# A nanobody against a bacterial DUF2695 domain-containing protein

The binder, a 113-residue nanobody, covered a mostly helical surface of a bacterial DUF2695 domain-containing protein, where many acidic side chains surrounded a few nonpolar ones.

Target sequence: MDEKQRKKELTKEFKQKQREAFEQSLPMERVLFEKLFDYLDIKLEENECDDTNKLTREFLTKNKIENNQAVLSWLSENGGYCDCEILANIEEKFD

Starting nanobody: DVQLQASGGGSVQAGGSLRLSCVASQNLSRFRKVGWYRQVPGSQRERVALILGSHIFYAGSVEGRFTISRDNAKNSIYLQMNNLKPEDSAVYYCRARRFRSYWGQGTQVTVSS

Backbone model:
């Protein structure tokens, strides 16, 4: 195996392990986060962010998330204190 | 779909300035989230500047030196880079996001000491 092929395989393995660790850290399913970002994309077109996480709390309630406080805590710990920060900062972690 | 075309990169001496431009192929006003990102080979892409609605965010390393702006009438996103440093050398990518991300092809910025 040549050096270029070995570097390519190591990079792929490293990225896979990082993705797996991130997924295991999530306080709810990835698909629910993706739906949240879509919800915020729509709602923030209609309403300016009021510097709270009001829209996110509405989303969690509508989707009957039992552990919503854990989700909200995780969001704030990762730079998403308000709805616009969630779309600005948290969404990028799911790329 | 939208295509983004980035330009304005080049080589400058430390302390110099450059202005990056990114032209969208269609109505940019539909995108609340637009930004500039940069990447050095072998490293992860980092966010440099972001406009989200009325809010603007900068990386700490560029705050006070870089200014992001948009002109929806020209379908364009700009990054004014002043007081450039060698550590600012990277490929700069523009991004527009609504439900999914659209990326420009990148423009190289090289700052000599």
């Amino acid at each position: 195996m040549d050096e270029k092929q070995r570097k390519k395989e190591l990079t792929k393995e490293f990225k896979q392990k990082q993705r797996e660790a991130f997924e295991q850290s999530l306080p709810m399913e990835r698909v629910l986060f993706e739906k949240l970002f879509d919800y915020l994309d729509i709602k923030l077109e209609e309403n300016e962010c009021d510097d709270t996480n009001k829209l996110t709390r509405e989303f969690l309630t509508k989707n009957k998330i039992e552990n919503n406080q854990a989700v909200l805590s995780w969001l704030s710990e990762n730079g998403g204190y308000c709805d616009c920060e969630i779309l600005a900062n948290i969404e990028e972690k799911f790329d | 779909d939208v295509q983004l075309q980035a330009s304005g990169g080049g080589s400058v001496q430390a302390g110099g300035s450059l202005r990056l431009s990114c032209v969208a192929s269609q109505n940019l006003s539909r995108f609340r989230k637009v930004g500039w990102y940069r990447q050095v080979p072998g490293s992860q892409r980092e966010r440099v500047a972001l406009i989200l609605g009325s809010h603007i965010f900068y990386a700490g390393s560029v705050e006070g030196r870089f200014t992001i702006s948009r002109d929806n009438a020209k379908n364009s996103i700009y990054l004014q880079m002043n007081n450039l440093k060698p550590e600012d050398s990277a490929v700069y990518y523009c991004r527009a996001r609504r439900f999914r991300s659209y990326w420009g092809q990148g423009t190289q910025v090289t700052v000599s000491s």

All structures and binding outcomes here were computed, and none was measured. Numbering runs sequentially along each chain, without an antibody scheme. Each candidate made one edit to the baseline, the best nanobody up to that point.

## The helices and the neighbouring loop

The first edit, p.Arg32Glu, replaced a CDR1 arginine that lay against target Leu44 and Glu45 and hydrogen-bonded to the Leu44 backbone. The candidate was predicted to bind about as tightly as the baseline and was not kept. Glutamate lost the hydrogen bond but retained the packing, suggesting that charge mattered little here.

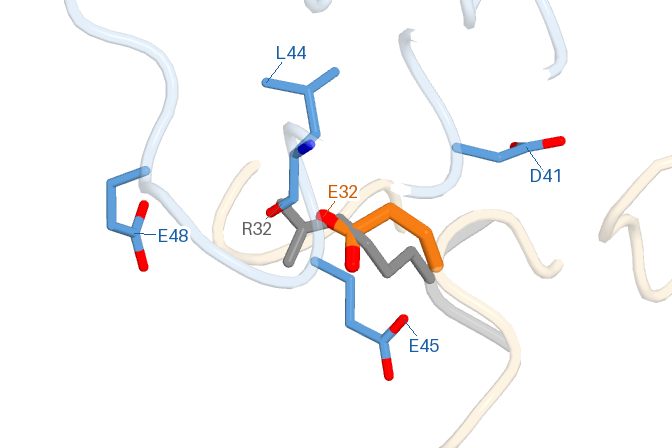
The p.Arg32Glu edit near target Leu44 and Glu45, with the old side chain gray, the new one orange and target residues blue. In every panel, a dashed line is a polar contact in that particular model; only those that persist from model to model count as bonds in the text.

In CDR3, p.Arg97Ile removed salt bridges to target Asp41 and Glu91. After this edit, the nanobody was expected to bind more loosely. It could not be placed reliably on the target, perhaps because isoleucine offered those carboxylates no partner.

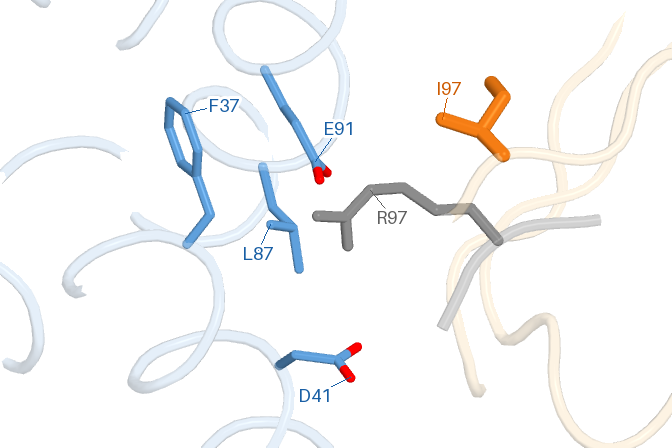
The p.Arg97Ile edit near target Asp41 and Glu91.

The CDR2 edit p.His55Arg replaced a histidine resting on target Cys84. The computed verdict was improved binding, and this candidate became the baseline. Arginine kept that contact and added a salt bridge to Asp51 and a hydrogen bond to the Cys49 backbone. Its length and charge apparently brought this target loop within reach.

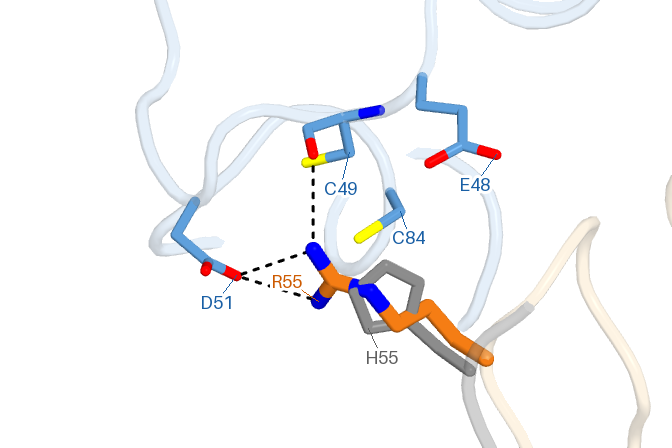
The p.His55Arg edit beside target Cys49, Asp51 and Cys84.

## CDR3 and the Ala88 patch

The edit p.Arg95His replaced an arginine paired with target Glu91, Glu92 and Asp95. The predicted association deteriorated. Histidine, shorter and mostly neutral, made no lasting contact. Binder Arg98 gained a bridge to Asp41, but binder Lys33 lost its hold on Glu92 and the Ala88 backbone, so the disturbance seemed to spread.

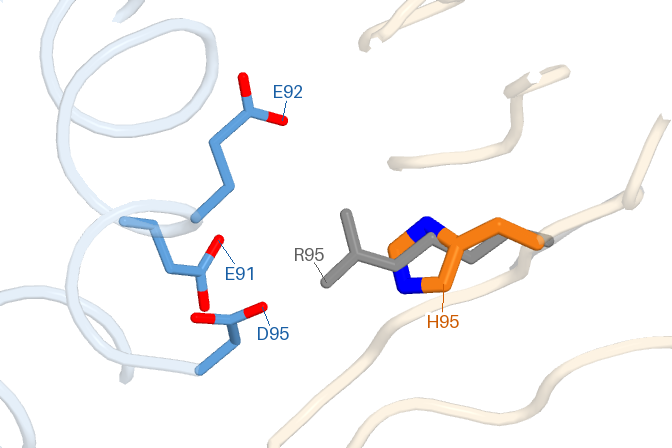
The p.Arg95His edit facing target Glu91, Glu92 and Asp95.

With p.Phe99His, the nanobody exchanged a ring that lay across target Asp38, Asp41 and Ile42, and whose backbone hydrogen-bonded to Asp41. This variant showed reduced binding in the model. Histidine touched and hydrogen-bonded to Asp38 alone, while salt bridges shifted elsewhere. The larger, nonpolar ring probably covered this helix better.

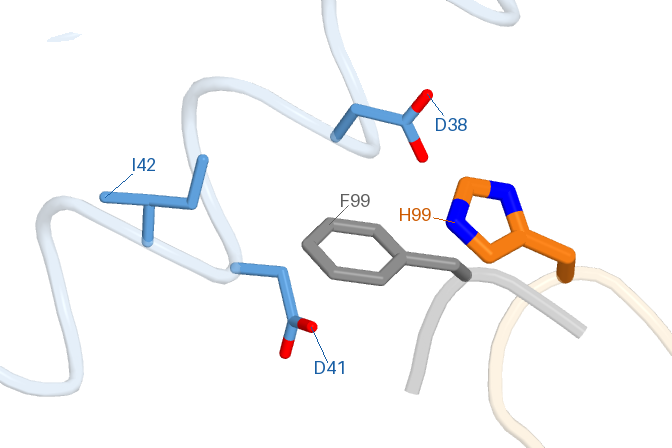
The p.Phe99His edit against target Asp38, Asp41 and Ile42.

The edit p.Arg97Glu reversed the charge facing target Asp41 and Glu91. The result was a looser predicted binder than the baseline. The new carboxylate sat near Glu91, where repulsion was likely, and binder Lys33 again lost Glu92 and the Ala88 backbone.

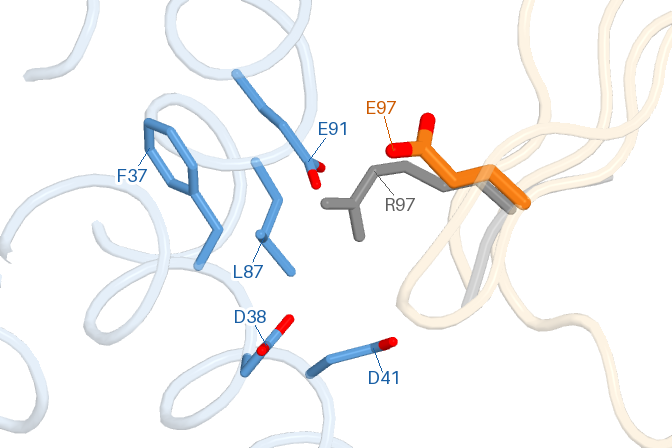
The p.Arg97Glu edit near target Asp41 and Glu91.

In CDR2, p.Phe57Tyr added a hydroxyl to the ring covering target Ala88. The nanobody was expected to bind much as before, and the baseline stood. Tyrosine covered the same alanine, and its hydroxyl apparently found no partner.

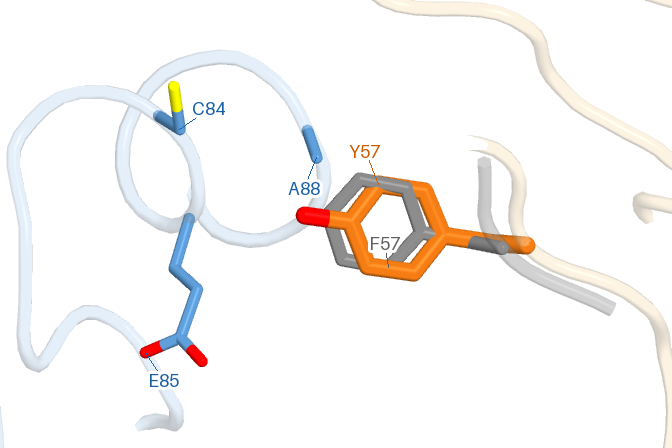
The p.Phe57Tyr edit over target Ala88.

The edit p.Arg97Leu put a nonpolar side chain in place of the arginine bridging target Asp41 and Glu91. The computed verdict was a large impairment. Leucine only grazed Glu91, and binder Lys33 lost the same contacts. New links from binder Arg98 to Asp41 and binder Ser101 to Asp95 did not compensate. Together, the substitutions at position 97 pointed to a need for positive charge.

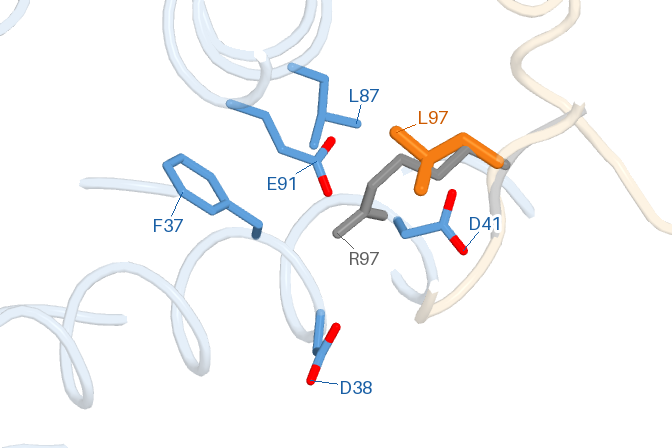
The p.Arg97Leu edit near target Asp41 and Glu91.

## CDR2 and CDR1 around Cys84 and Leu44

The edit p.Arg55Phe replaced the arginine that engaged target Cys49, Asp51 and Cys84. The predicted association deteriorated sharply, and no dependable binding arrangement emerged. A phenyl ring could supply neither the salt bridge nor the hydrogen bond, which may explain the loss.

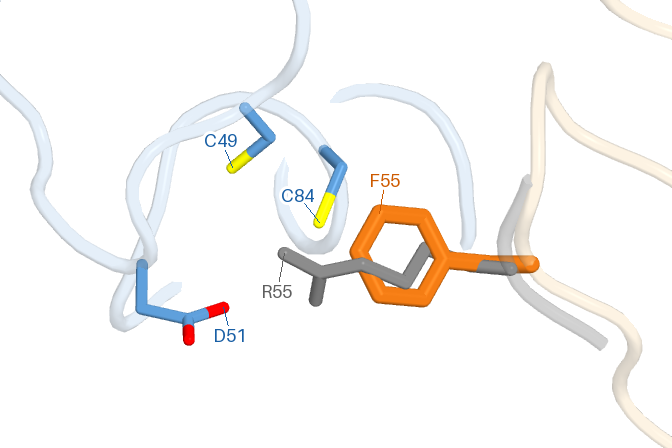
The p.Arg55Phe edit beside target Cys49, Asp51 and Cys84.

Nearby, p.Leu52Pro changed a leucine nestled against target Cys84, Leu87 and Ala88. This variant showed greatly reduced binding in the model, and its position on the target was uncertain. Proline may have both left the nonpolar patch uncovered and distorted CDR2.

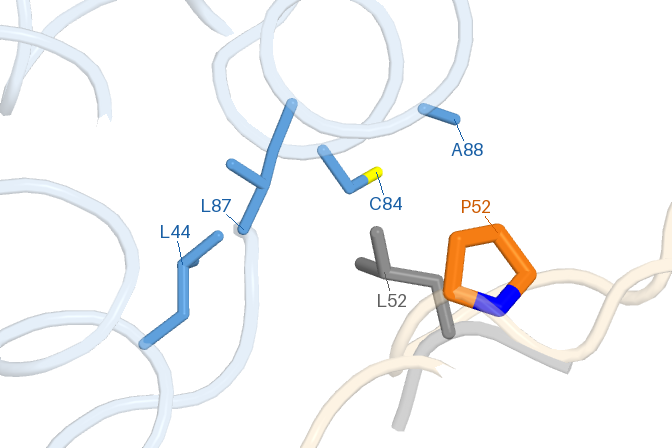
The p.Leu52Pro variant laid onto the earlier design's pose, near target Cys84, Leu87 and Ala88.

The edit p.Arg32Gln replaced the arginine that touched target Leu44 and Glu45 and bonded to the Leu44 backbone. The resulting nanobody was a tighter predicted binder and became the baseline. Glutamine kept the packing without the hydrogen bond. Glutamate had done the same, so contacts did not explain the gain, although a neutral amide might sit more easily beside Glu45.

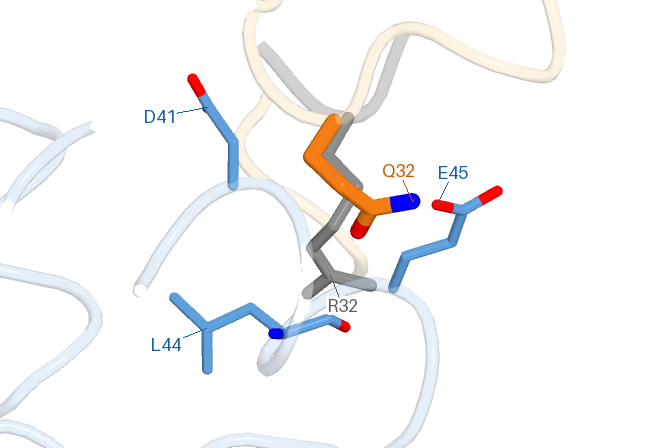
The p.Arg32Gln edit against target Leu44 and Glu45.

Next door, p.Lys33Leu removed a lysine that paired with target Glu91 and Glu92 and hydrogen-bonded to the Leu87 and Ala88 backbones. Afterwards, the nanobody was expected to bind more loosely. Leucine merely brushed Leu87, and binder Tyr37, Leu50 and Arg95 each lost a contact. The charged amine had probably helped seat this region.

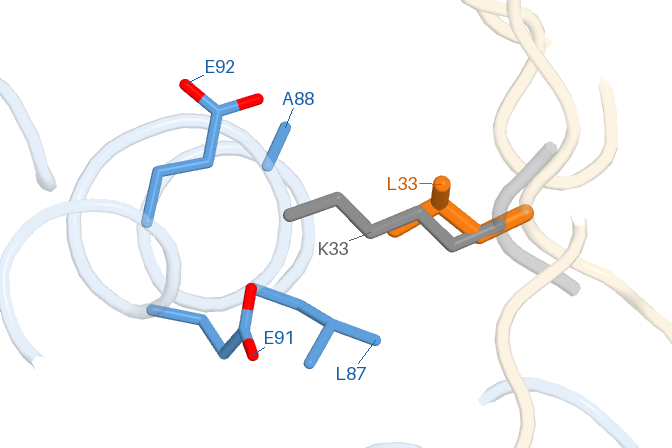
The p.Lys33Leu edit facing target Leu87, Ala88, Glu91 and Glu92.

The edit p.Arg30Tyr changed a CDR1 residue that only skimmed target Glu45. The computed verdict was essentially no change, so it was not carried forward. Tyrosine made no persistent contact, although binder Gln32 and Arg98 picked up contacts with Asp41. The position seemed peripheral.

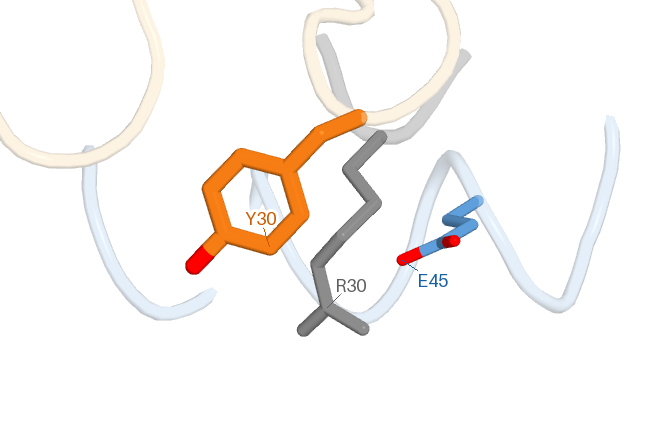
The p.Arg30Tyr edit near target Glu45.

The edit p.Leu52Arg put a charge where leucine met target Cys84, Leu87 and Ala88. The predicted association worsened greatly, and the complex could not be modelled with confidence. Although the target was acidic, this nonpolar spot probably could not accommodate a long, charged side chain.

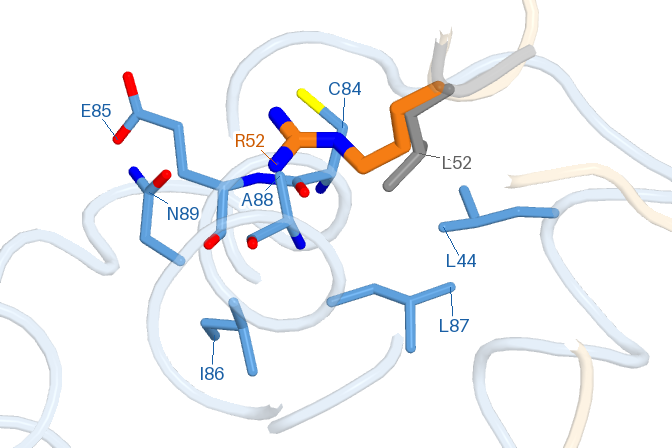
The p.Leu52Arg variant laid onto the earlier design's pose, near target Cys84, Leu87 and Ala88.

With p.Leu52Tyr, an aromatic ring replaced the leucine on that same patch. The variant showed much weaker binding in the model. Tyrosine touched Cys84 and Leu87 and reached Leu44, but lost Ala88, while binder Lys33 stopped packing on Glu92. All the replacements suggested that the site suited leucine's size and shape.

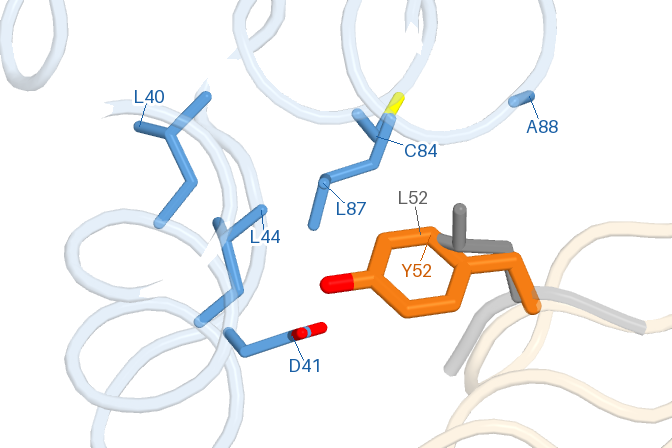
The p.Leu52Tyr edit among target Leu44, Cys84, Leu87 and Ala88.

## Around Glu91 and Asp51

In CDR3, p.Ser101Gly removed a side chain that hardly met target Glu91. This candidate was a tighter predicted binder and became the baseline. Glycine made no steady contact itself. Binder Lys33 gained a bridge to Asp41 while giving up its backbone hydrogen bonds, binder Arg97 gained a bridge to Asp95, and binder Gln32 left Glu45. Added loop flexibility may have let the charges pair more favorably.

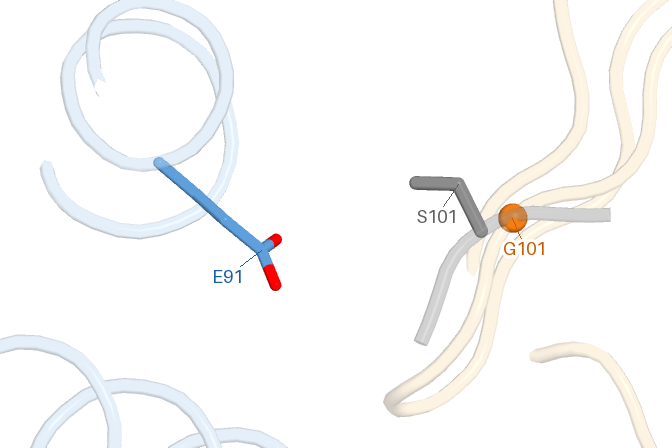
The p.Ser101Gly edit near target Glu91.

The edit p.Lys33Arg replaced the lysine now bridging target Asp41 and Glu91. The nanobody was expected to bind about as before, and lysine stayed. Arginine kept both bridges and added packing and a backbone hydrogen bond at Leu87, while binder Gln32 bonded to the Leu44 backbone. Positive charge seemed to matter more than these additions.

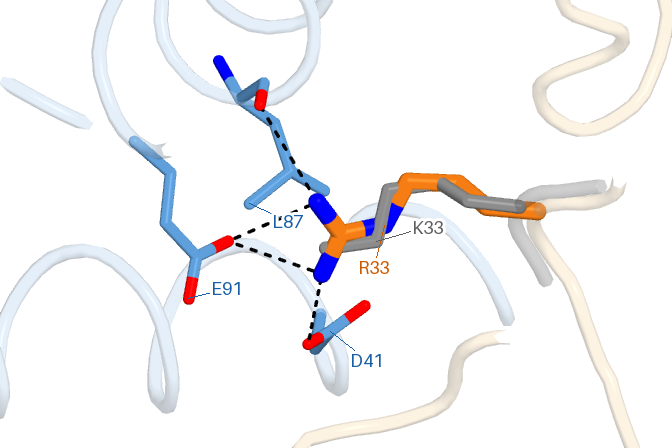
The p.Lys33Arg edit among target Asp41, Leu87 and Glu91.

The edit p.Arg55Asn shortened and neutralized the residue engaging target Cys49, Asp51 and Cys84. The computed verdict was a large impairment. Asparagine scarcely reached Cys84, and binder Phe99 lost its backbone bond to Asp41. Polarity without arginine's reach and charge appeared insufficient.

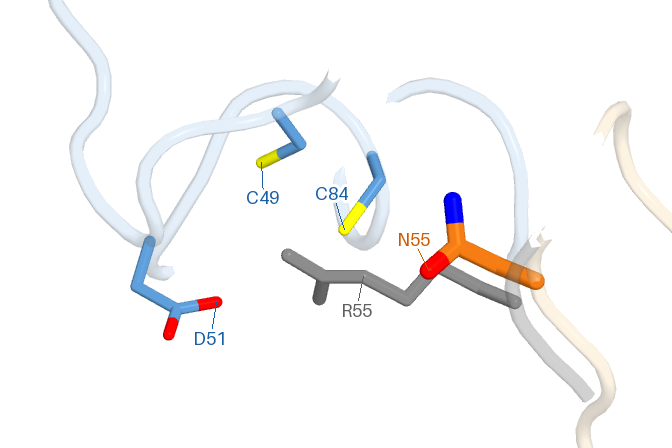
The p.Arg55Asn edit beside target Cys49, Asp51 and Cys84.

## The interface as a whole

The best design carried p.Arg32Gln, p.His55Arg and p.Ser101Gly. It was predicted to bind far better than the starting nanobody, with a confidently modelled interface.

Its sequence: DVQLQASGGGSVQAGGSLRLSCVASQNLSRFQKVGWYRQVPGSQRERVALILGSRIFYAGSVEGRFTISRDNAKNSIYLQMNNLKPEDSAVYYCRARRFRGYWGQGTQVTVSS

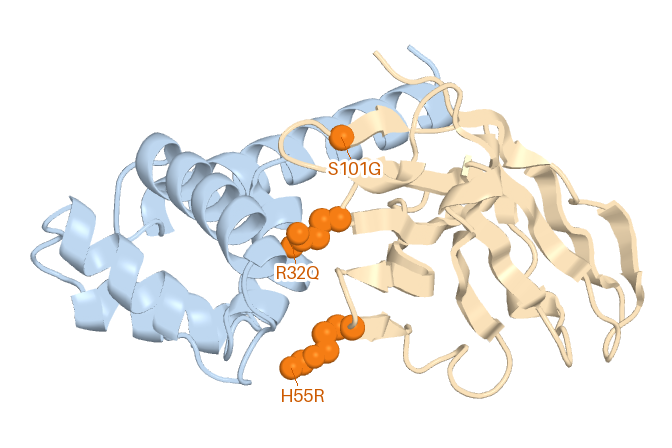
The whole final complex, with the target pale blue, the binder pale orange and side chains differing from the start as orange spheres.

The predictions favored long, positive side chains facing the target's acids: lysine or arginine at binder position 33 for Asp41 and Glu91, and arginine at 55 for Asp51, at 95 for Asp95 and at 97 for Glu91 and Asp95. They favored leucine at 52 on the Cys84, Leu87 and Ala88 patch, phenylalanine at 99 across Asp38, Asp41 and Ile42, and either phenylalanine or tyrosine at 57. Glutamine at 32 and glycine at 101 were preferred for less certain reasons. Binder Tyr37, Arg47, Leu50, Ser54 and Arg98 also met the target but went untested. The changes to avoid, by these predictions, were removing the charge at 33, 55, 95 or 97, putting histidine at 99, and placing proline, a charge or a bulky ring at 52.